Biochemist: A histidine on one of the target's helices stands out at this site, with a ring that can both pack and hydrogen-bond. The target is a SufE family protein from Sessilibacter corallicola: MKAESQFFDMSAVDINQLHQAKGWQQKYKLLLRWGKLIQPDCAIRIDDFKLNACEANTWVKCTKLLENSDPILTIRFDSESSVVKGLGILILYHCHEKSFEAVRDFDLDGLMTDLQLTSHLSPSRVNGFLSLWTAVKSFCKHH

The binder is a nanobody, starting as: QVQLQESGGGLVQPGGSLRLSCAASGTSSRLYYSGWYRQAPGKERELVASITSSGSTYYAESVEGRFTISRDNVKNTLYLQMNSLKPEDTAMYYCRDIYRGSWGQGTQVTVSS

Modelled complex:
Amino acid sequence: MKAESQFFDMSAVDINQLHQAKGWQQKYKLLLRWGKLIQPDCAIRIDDFKLNACEANTWVKCTKLLENSDPILTIRFDSESSVVKGLGILILYHCHEKSFEAVRDFDLDGLMTDLQLTSHLSPSRVNGFLSLWTAVKSFCKHH
Amino acid sequence: QVQLQESGGGLVQPGGSLRLSCAASGTSSRLYYSGWYRQAPGKERELVASITSSGSTYYAESVEGRFTISRDNVKNTLYLQMNSLKPEDTAMYYCRDIYRGSWGQGTQVTVSS
């Protein structure tokens, strides 16, 4: 199991720092910095894992892992857009290695509203980010 | 779904202490990213303290050093220890499951001689 994870070390990510940051530019800089933790994952850069609604080349591979009969989501994620990688940290932080129930309960829209980030992003960047979220939710719904 | 119930509010003198509790229940009651907000009369609700799934904490500048947030993952309960209370801390205090976007009903804290 661990050999298939293209690890990105979430220990450097502290979402509370986003609440402490003054204004959207500082929050955005934190996300971009954390996005650099997502290392290129050439093994998933194939059409099977490509997000069709994303203008930037972006790939996601979701896997179900059973832990004590509880389905756990694992995510491999890569993008040629540093912005999409940065926003993707929000999804990875809250969903990677979490139960399917926890993923279905996660309120990404509420978090984005609290952080006041959506109004400062281009539609294409928002759409790419939301296509990742849609793929993650769809995986947990259908598997 | 998660249901949140606050307790521990009340009337206290300046300099006193209170401990707020927030019990989570329901079909999924584990608390992940959660926190305490407060709303004074005529003001907007503000984040007072939060704690991440990994245990990292945040405090508003006005309460740093006086308030301590903690979480008991066995009891699925969030706490706020409030020391050295001031009249300015008077507010309705709300527990929030930030991860799910859920709110508690609130508990009143009044600091007055």

Numbering runs sequentially along each chain. How do they meet?

Structural biologist: That histidine, H19, contacts the binder's Y33 and L47. CDR2 lies against target N16 and Q20, while CDR3 arginines pair with target D105 and D114. All structures and changes in binding here are computed, not measured.

Biochemist: What does the binder candidate S34G+Y58G+G101W do?

Structural biologist: The modelled interaction gets stronger. In CDR3, G101 hardly reached target D107, whereas W101 makes a backbone hydrogen bond to it and spreads over D107, G110, T113 and D114. In CDR2, G58 gives up the tyrosine's packing on target N16 and Q20. Position 34 makes no lasting contact either way. The tryptophan's added surface is a plausible cause, but the mutations arrive together, and all three are carried forward.

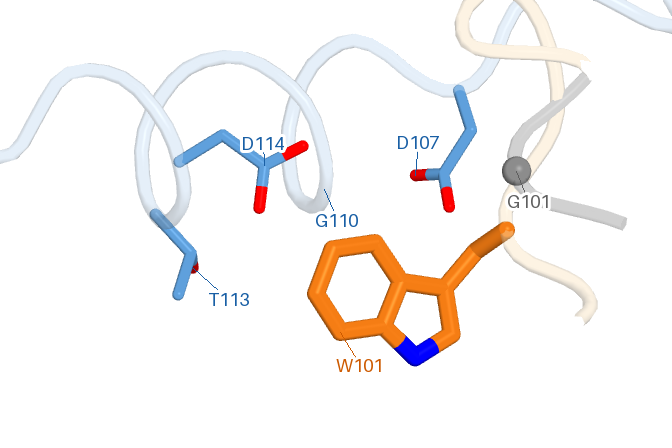
G101W beside target D107, G110, T113 and D114, with the old side chain gray, the new one orange and target residues blue. Only one of the repeated predictions is pictured each time, with dashes for its possible hydrogen bonds; some don't hold up in repeat predictions, and the text doesn't count them.

Biochemist: And G58A+R96L+Y99P on top of that?

Structural biologist: The predicted effect is strongly negative, with no reliable pose. In the best design so far, R96 forms a salt bridge with target D114, and Y99 packs on target H94, A102, D105 and F106 while pairing backbones with D107. Leucine has no charge, and proline lacks both the aromatic ring and a backbone NH. Either could matter, as could the added methyl at 58.

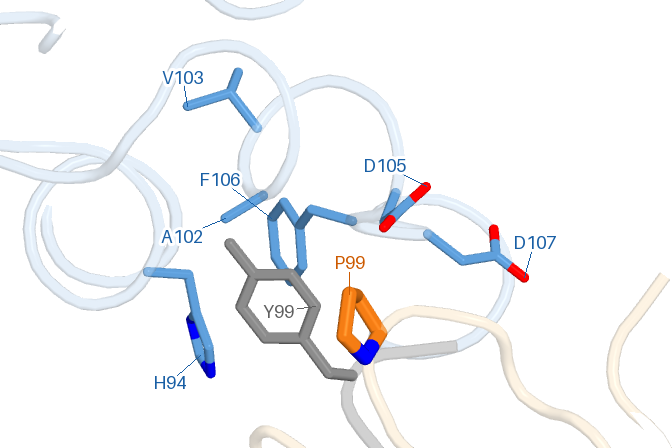
Y99P overlaid on the earlier pose, near target H94, A102, F106 and D107.

Biochemist: What about T52Y, in CDR2?

Structural biologist: It is predicted to be highly deleterious, and the complex becomes uncertain. T52 only grazes target I15, N16 and Y93, so perhaps there is too little room for a ring.

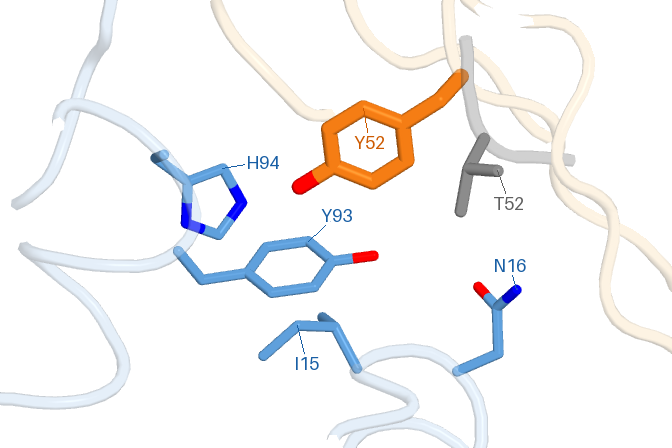
T52Y with target I15, N16, Y93 and H94.

Biochemist: How does T57V fare?

Structural biologist: It is predicted to be beneficial, and joins the best design so far. Valine swaps a hydroxyl for a methyl in this CDR2 position, but both residues merely brush target N16, so contacts don't explain the gain.

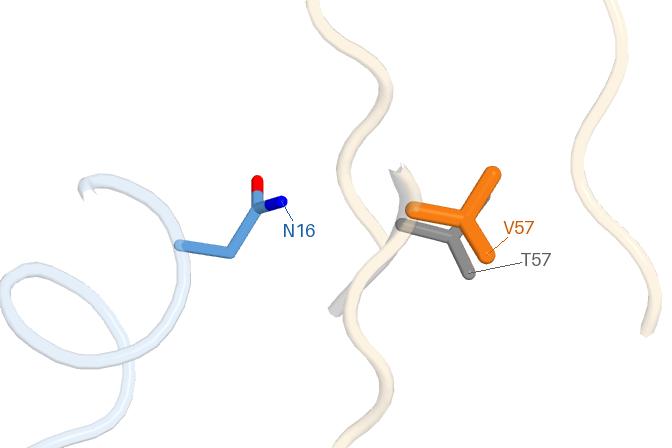
T57V beside target N16.

Biochemist: With V57 in place, what does T52Y do?

Structural biologist: The modelled interaction again gets much weaker, without a dependable pose. T52 still sits at the edge of target I15, N16 and Y93, and V57 apparently does nothing to accommodate tyrosine.

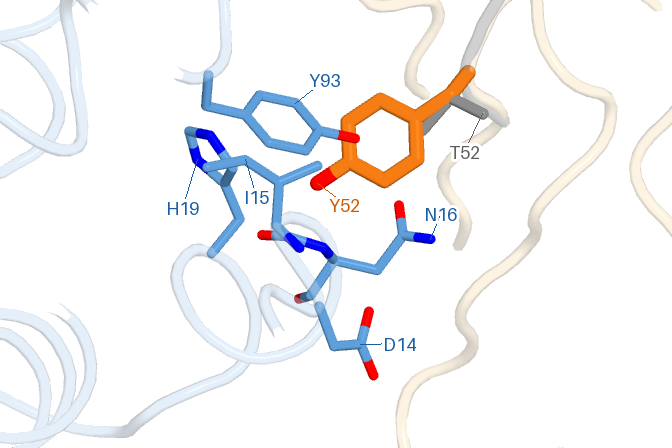
T52Y overlaid on the earlier pose, near target I15, N16 and Y93.

Biochemist: And S56G, next door to V57?

Structural biologist: That is predicted to be neutral, so serine stays. Glycine loses the side-chain hydrogen bond to target N16 but keeps the backbone one, suggesting that the hydroxyl is dispensable.

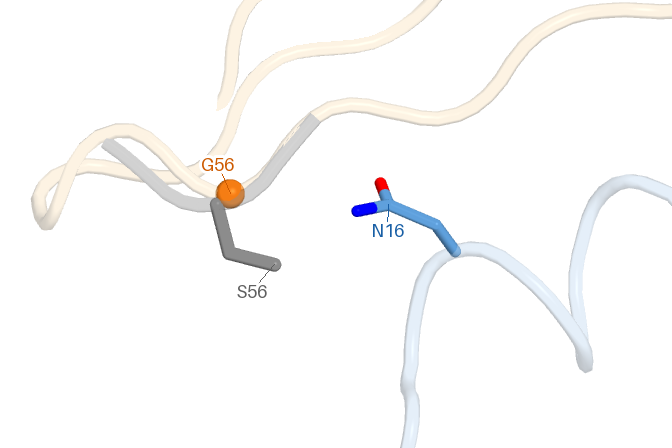
S56G beside target N16.

Biochemist: What happens with R100T, in CDR3?

Structural biologist: The predicted effect is sharply negative, and the binder has no convincing placement. R100 forms a salt bridge with target D105, which short, uncharged threonine cannot replace. As this mutation comes alone, the arginine looks important.

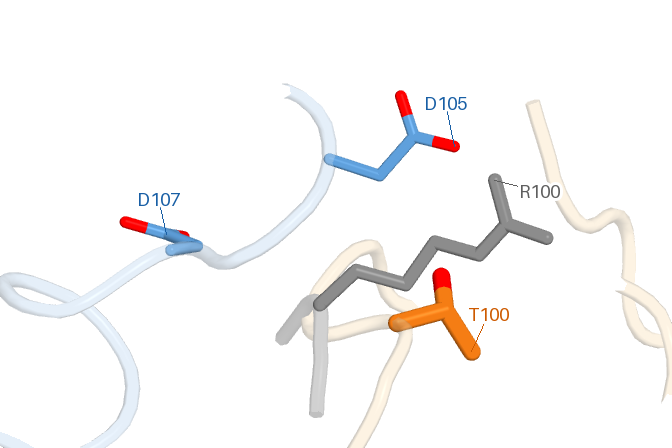
R100T with target D105 and D107.

Biochemist: Suppose G58Y restores the starting tyrosine?

Structural biologist: The modelled interaction gets far weaker, with no trustworthy pose. G58 lies lightly against target N16 and Q20. Tyrosine packed on both in the starting design, so its effect seems to depend on context. The intervening mutations may have left it less room.

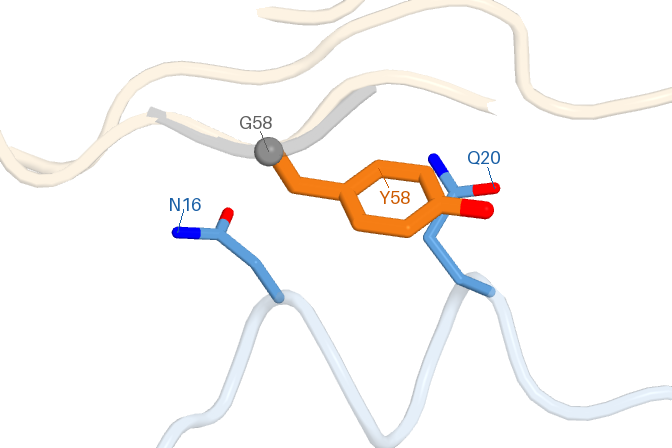
G58Y overlaid on the earlier pose, near target N16 and Q20.

Biochemist: What about T52F+V57T+W101S?

Structural biologist: This candidate is predicted to be very deleterious and has no clear pose. It puts another ring at 52, undoes V57, and removes the tryptophan covering target D107, G110, T113 and D114. Any of these could contribute.

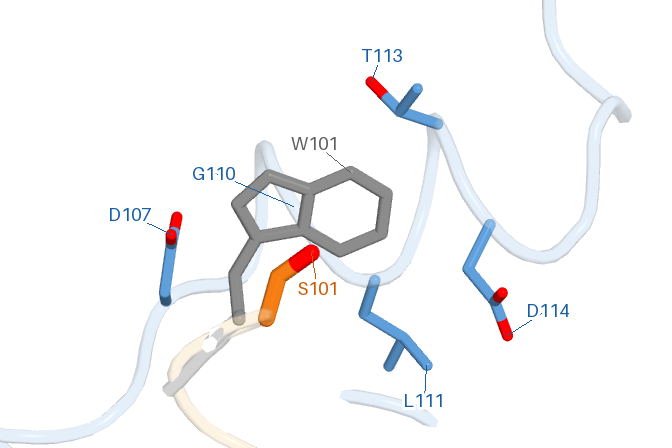
W101S overlaid on the earlier pose, near target D107, G110, T113 and D114.

Biochemist: And S28Y+Y33R+T52I?

Structural biologist: The predicted effect is heavily negative, leaving the arrangement unresolved. In CDR1, Y33 packs on target I15 and H19 and hydrogen-bonds to N16, and flexible, charged arginine may be a poor substitute for its ring. S28 only skims target D105, and T52's contacts are similarly light. The three effects can't be separated.

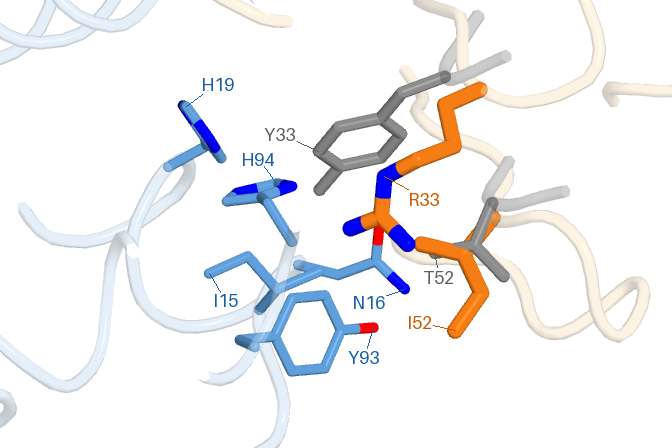
Y33R+T52I overlaid on the earlier pose, near target I15, N16, H19, Y93 and H94.

Biochemist: What does I98F do in CDR3?

Structural biologist: The modelled interaction gets much stronger, making this the best design so far. Isoleucine scarcely reached target H19, whereas phenylalanine packs against it, probably because a flat ring suits the histidine's. Binder Y33 trades its packing on H19 and a hydrogen bond to N16 for a hydrogen bond to H19 and packing on target Y93. Binder S28 gains a hydrogen bond to target D105, and Y99 loses one to A102. The benefit may therefore extend beyond the new contact.

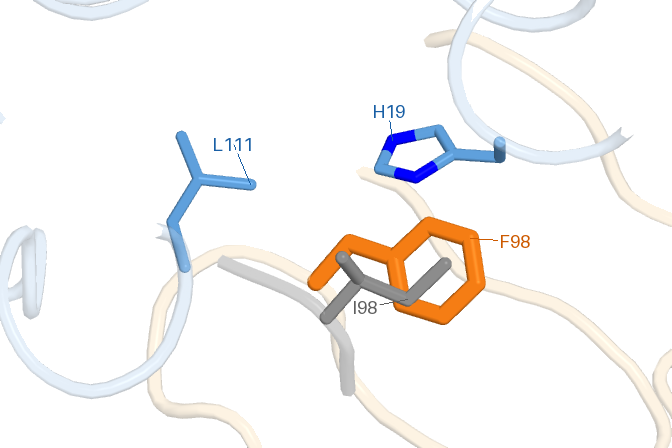
I98F with target H19 and L111.

Biochemist: How does T52Y fare alongside F98?

Structural biologist: Once more it is predicted to be severely deleterious, with the pose in doubt. Threonine's slight contacts with target I15, N16 and Y93 evidently don't imply space to fill.

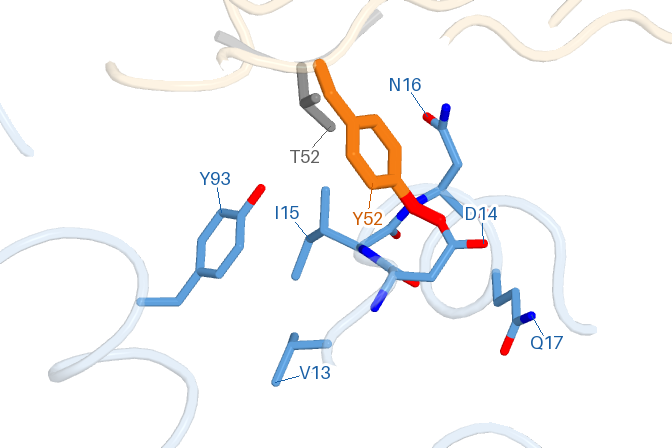
T52Y with target I15, N16 and Y93.

Biochemist: What of Y33I+R96G+F98L?

Structural biologist: The modelled interaction gets far weaker, and no credible complex emerges. The candidate removes Y33's hydrogen bonds to target H19 and H94, R96's salt bridge to D114, and F98's ring against H19. Aliphatic side chains may not replace those aromatics, but the lost charge could matter as much.

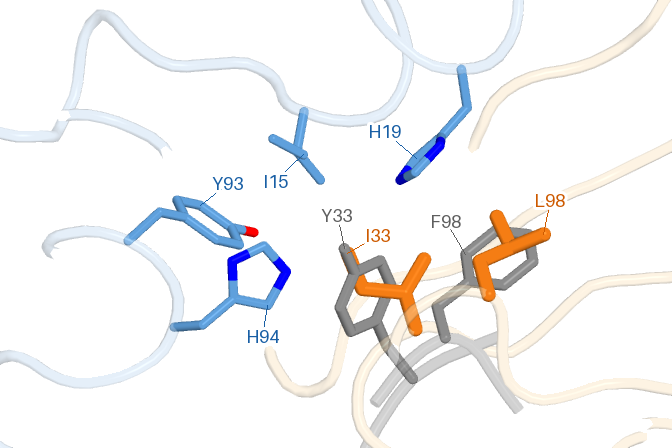
Y33I+F98L overlaid on the earlier pose, near target I15, H19, Y93 and H94.

Biochemist: And S50R+R100N+W101H?

Structural biologist: The predicted effect is markedly negative, again without a settled pose. S50 hydrogen-bonds to target N16, where arginine may be too bulky. Asparagine cannot keep R100's salt bridge to target D105, and histidine offers less surface than W101, which now covers target H19, G110, L111 and D114. The charge loss echoes R100T, though it isn't isolated here.

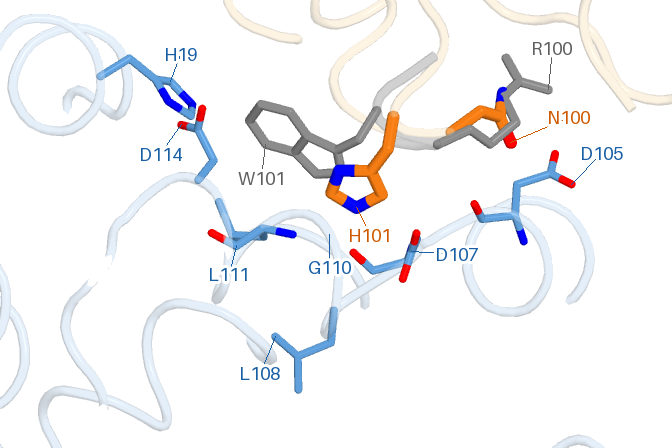
R100N+W101H overlaid on the earlier pose, near target H19, D105, G110, L111 and D114.

Biochemist: What does G55R do in CDR2?

Structural biologist: It is predicted to be neutral and isn't kept. Neither residue contacts the target consistently, so the added charge seems to find no partner.

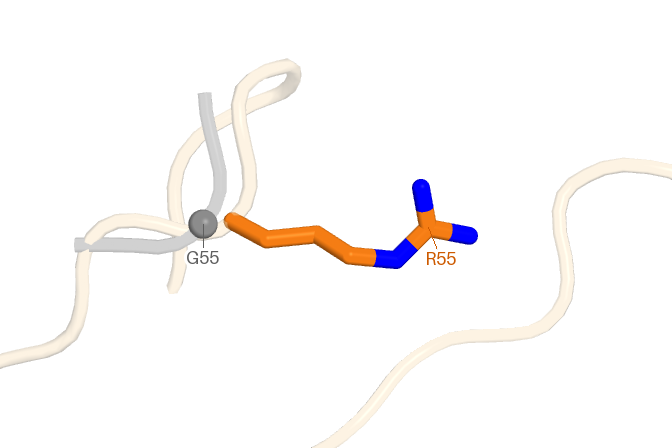
G55R, with no target residue close enough to draw.

Biochemist: And W101S by itself?

Structural biologist: The modelled interaction gets weaker. Serine packs on and hydrogen-bonds to target D107, but gives up tryptophan's coverage of H19, G110, L111 and D114. Binder Y99 gains contacts with target A102 and D105, while Y33 loses its packing on Y93. Small polar contacts apparently don't compensate for the broad ring, so W101 stays.

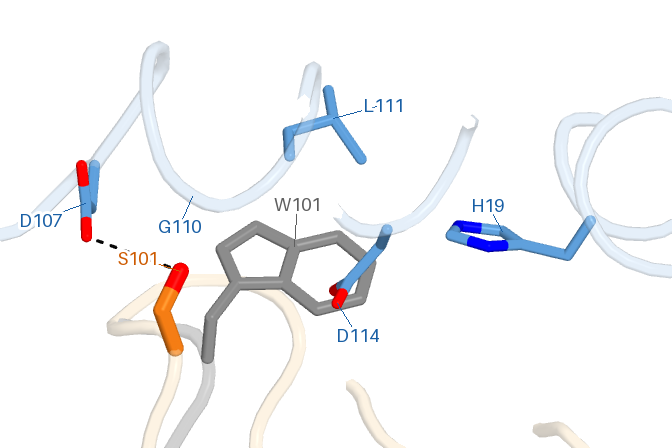
W101S with target H19, D107, G110, L111 and D114.

Biochemist: Which design comes out best overall?

Structural biologist: The one carrying S34G+T57V+Y58G+I98F+G101W, which has a confidently modelled interface and is predicted to bind far better than the start: QVQLQESGGGLVQPGGSLRLSCAASGTSSRLYYGGWYRQAPGKERELVASITSSGSVGYAESVEGRFTISRDNVKNTLYLQMNSLKPEDTAMYYCRDFYRWSWGQGTQVTVSS

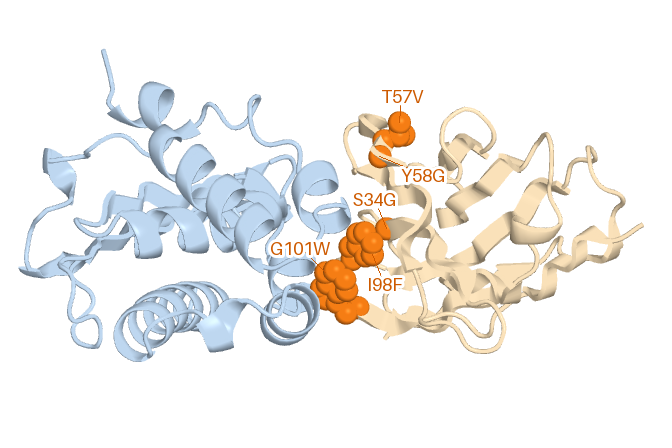
The final complex, with the target pale blue, the binder pale orange and side chains that differ from the start as orange spheres.

Biochemist: So what does this target want from a binder?

Structural biologist: The predictions favor aromatics around target H19: binder F98 against its ring, and W101 reaching from it to G110, L111 and D114. Binder Y33 and Y99 pack around target H94, though neither is mutated alone. Arginines face the aspartates, R100 at target D105 and, with less direct evidence, R96 at D114.

Near target N16 and Q20, the predictions favor a compact CDR2, with threonine at 52, valine at 57 and glycine at 58, while 55 and 56 tolerate the substitutions tried. Avoid tyrosine at 52 or, in this background, at 58, and avoid trading R100 or W101 for a small polar side chain.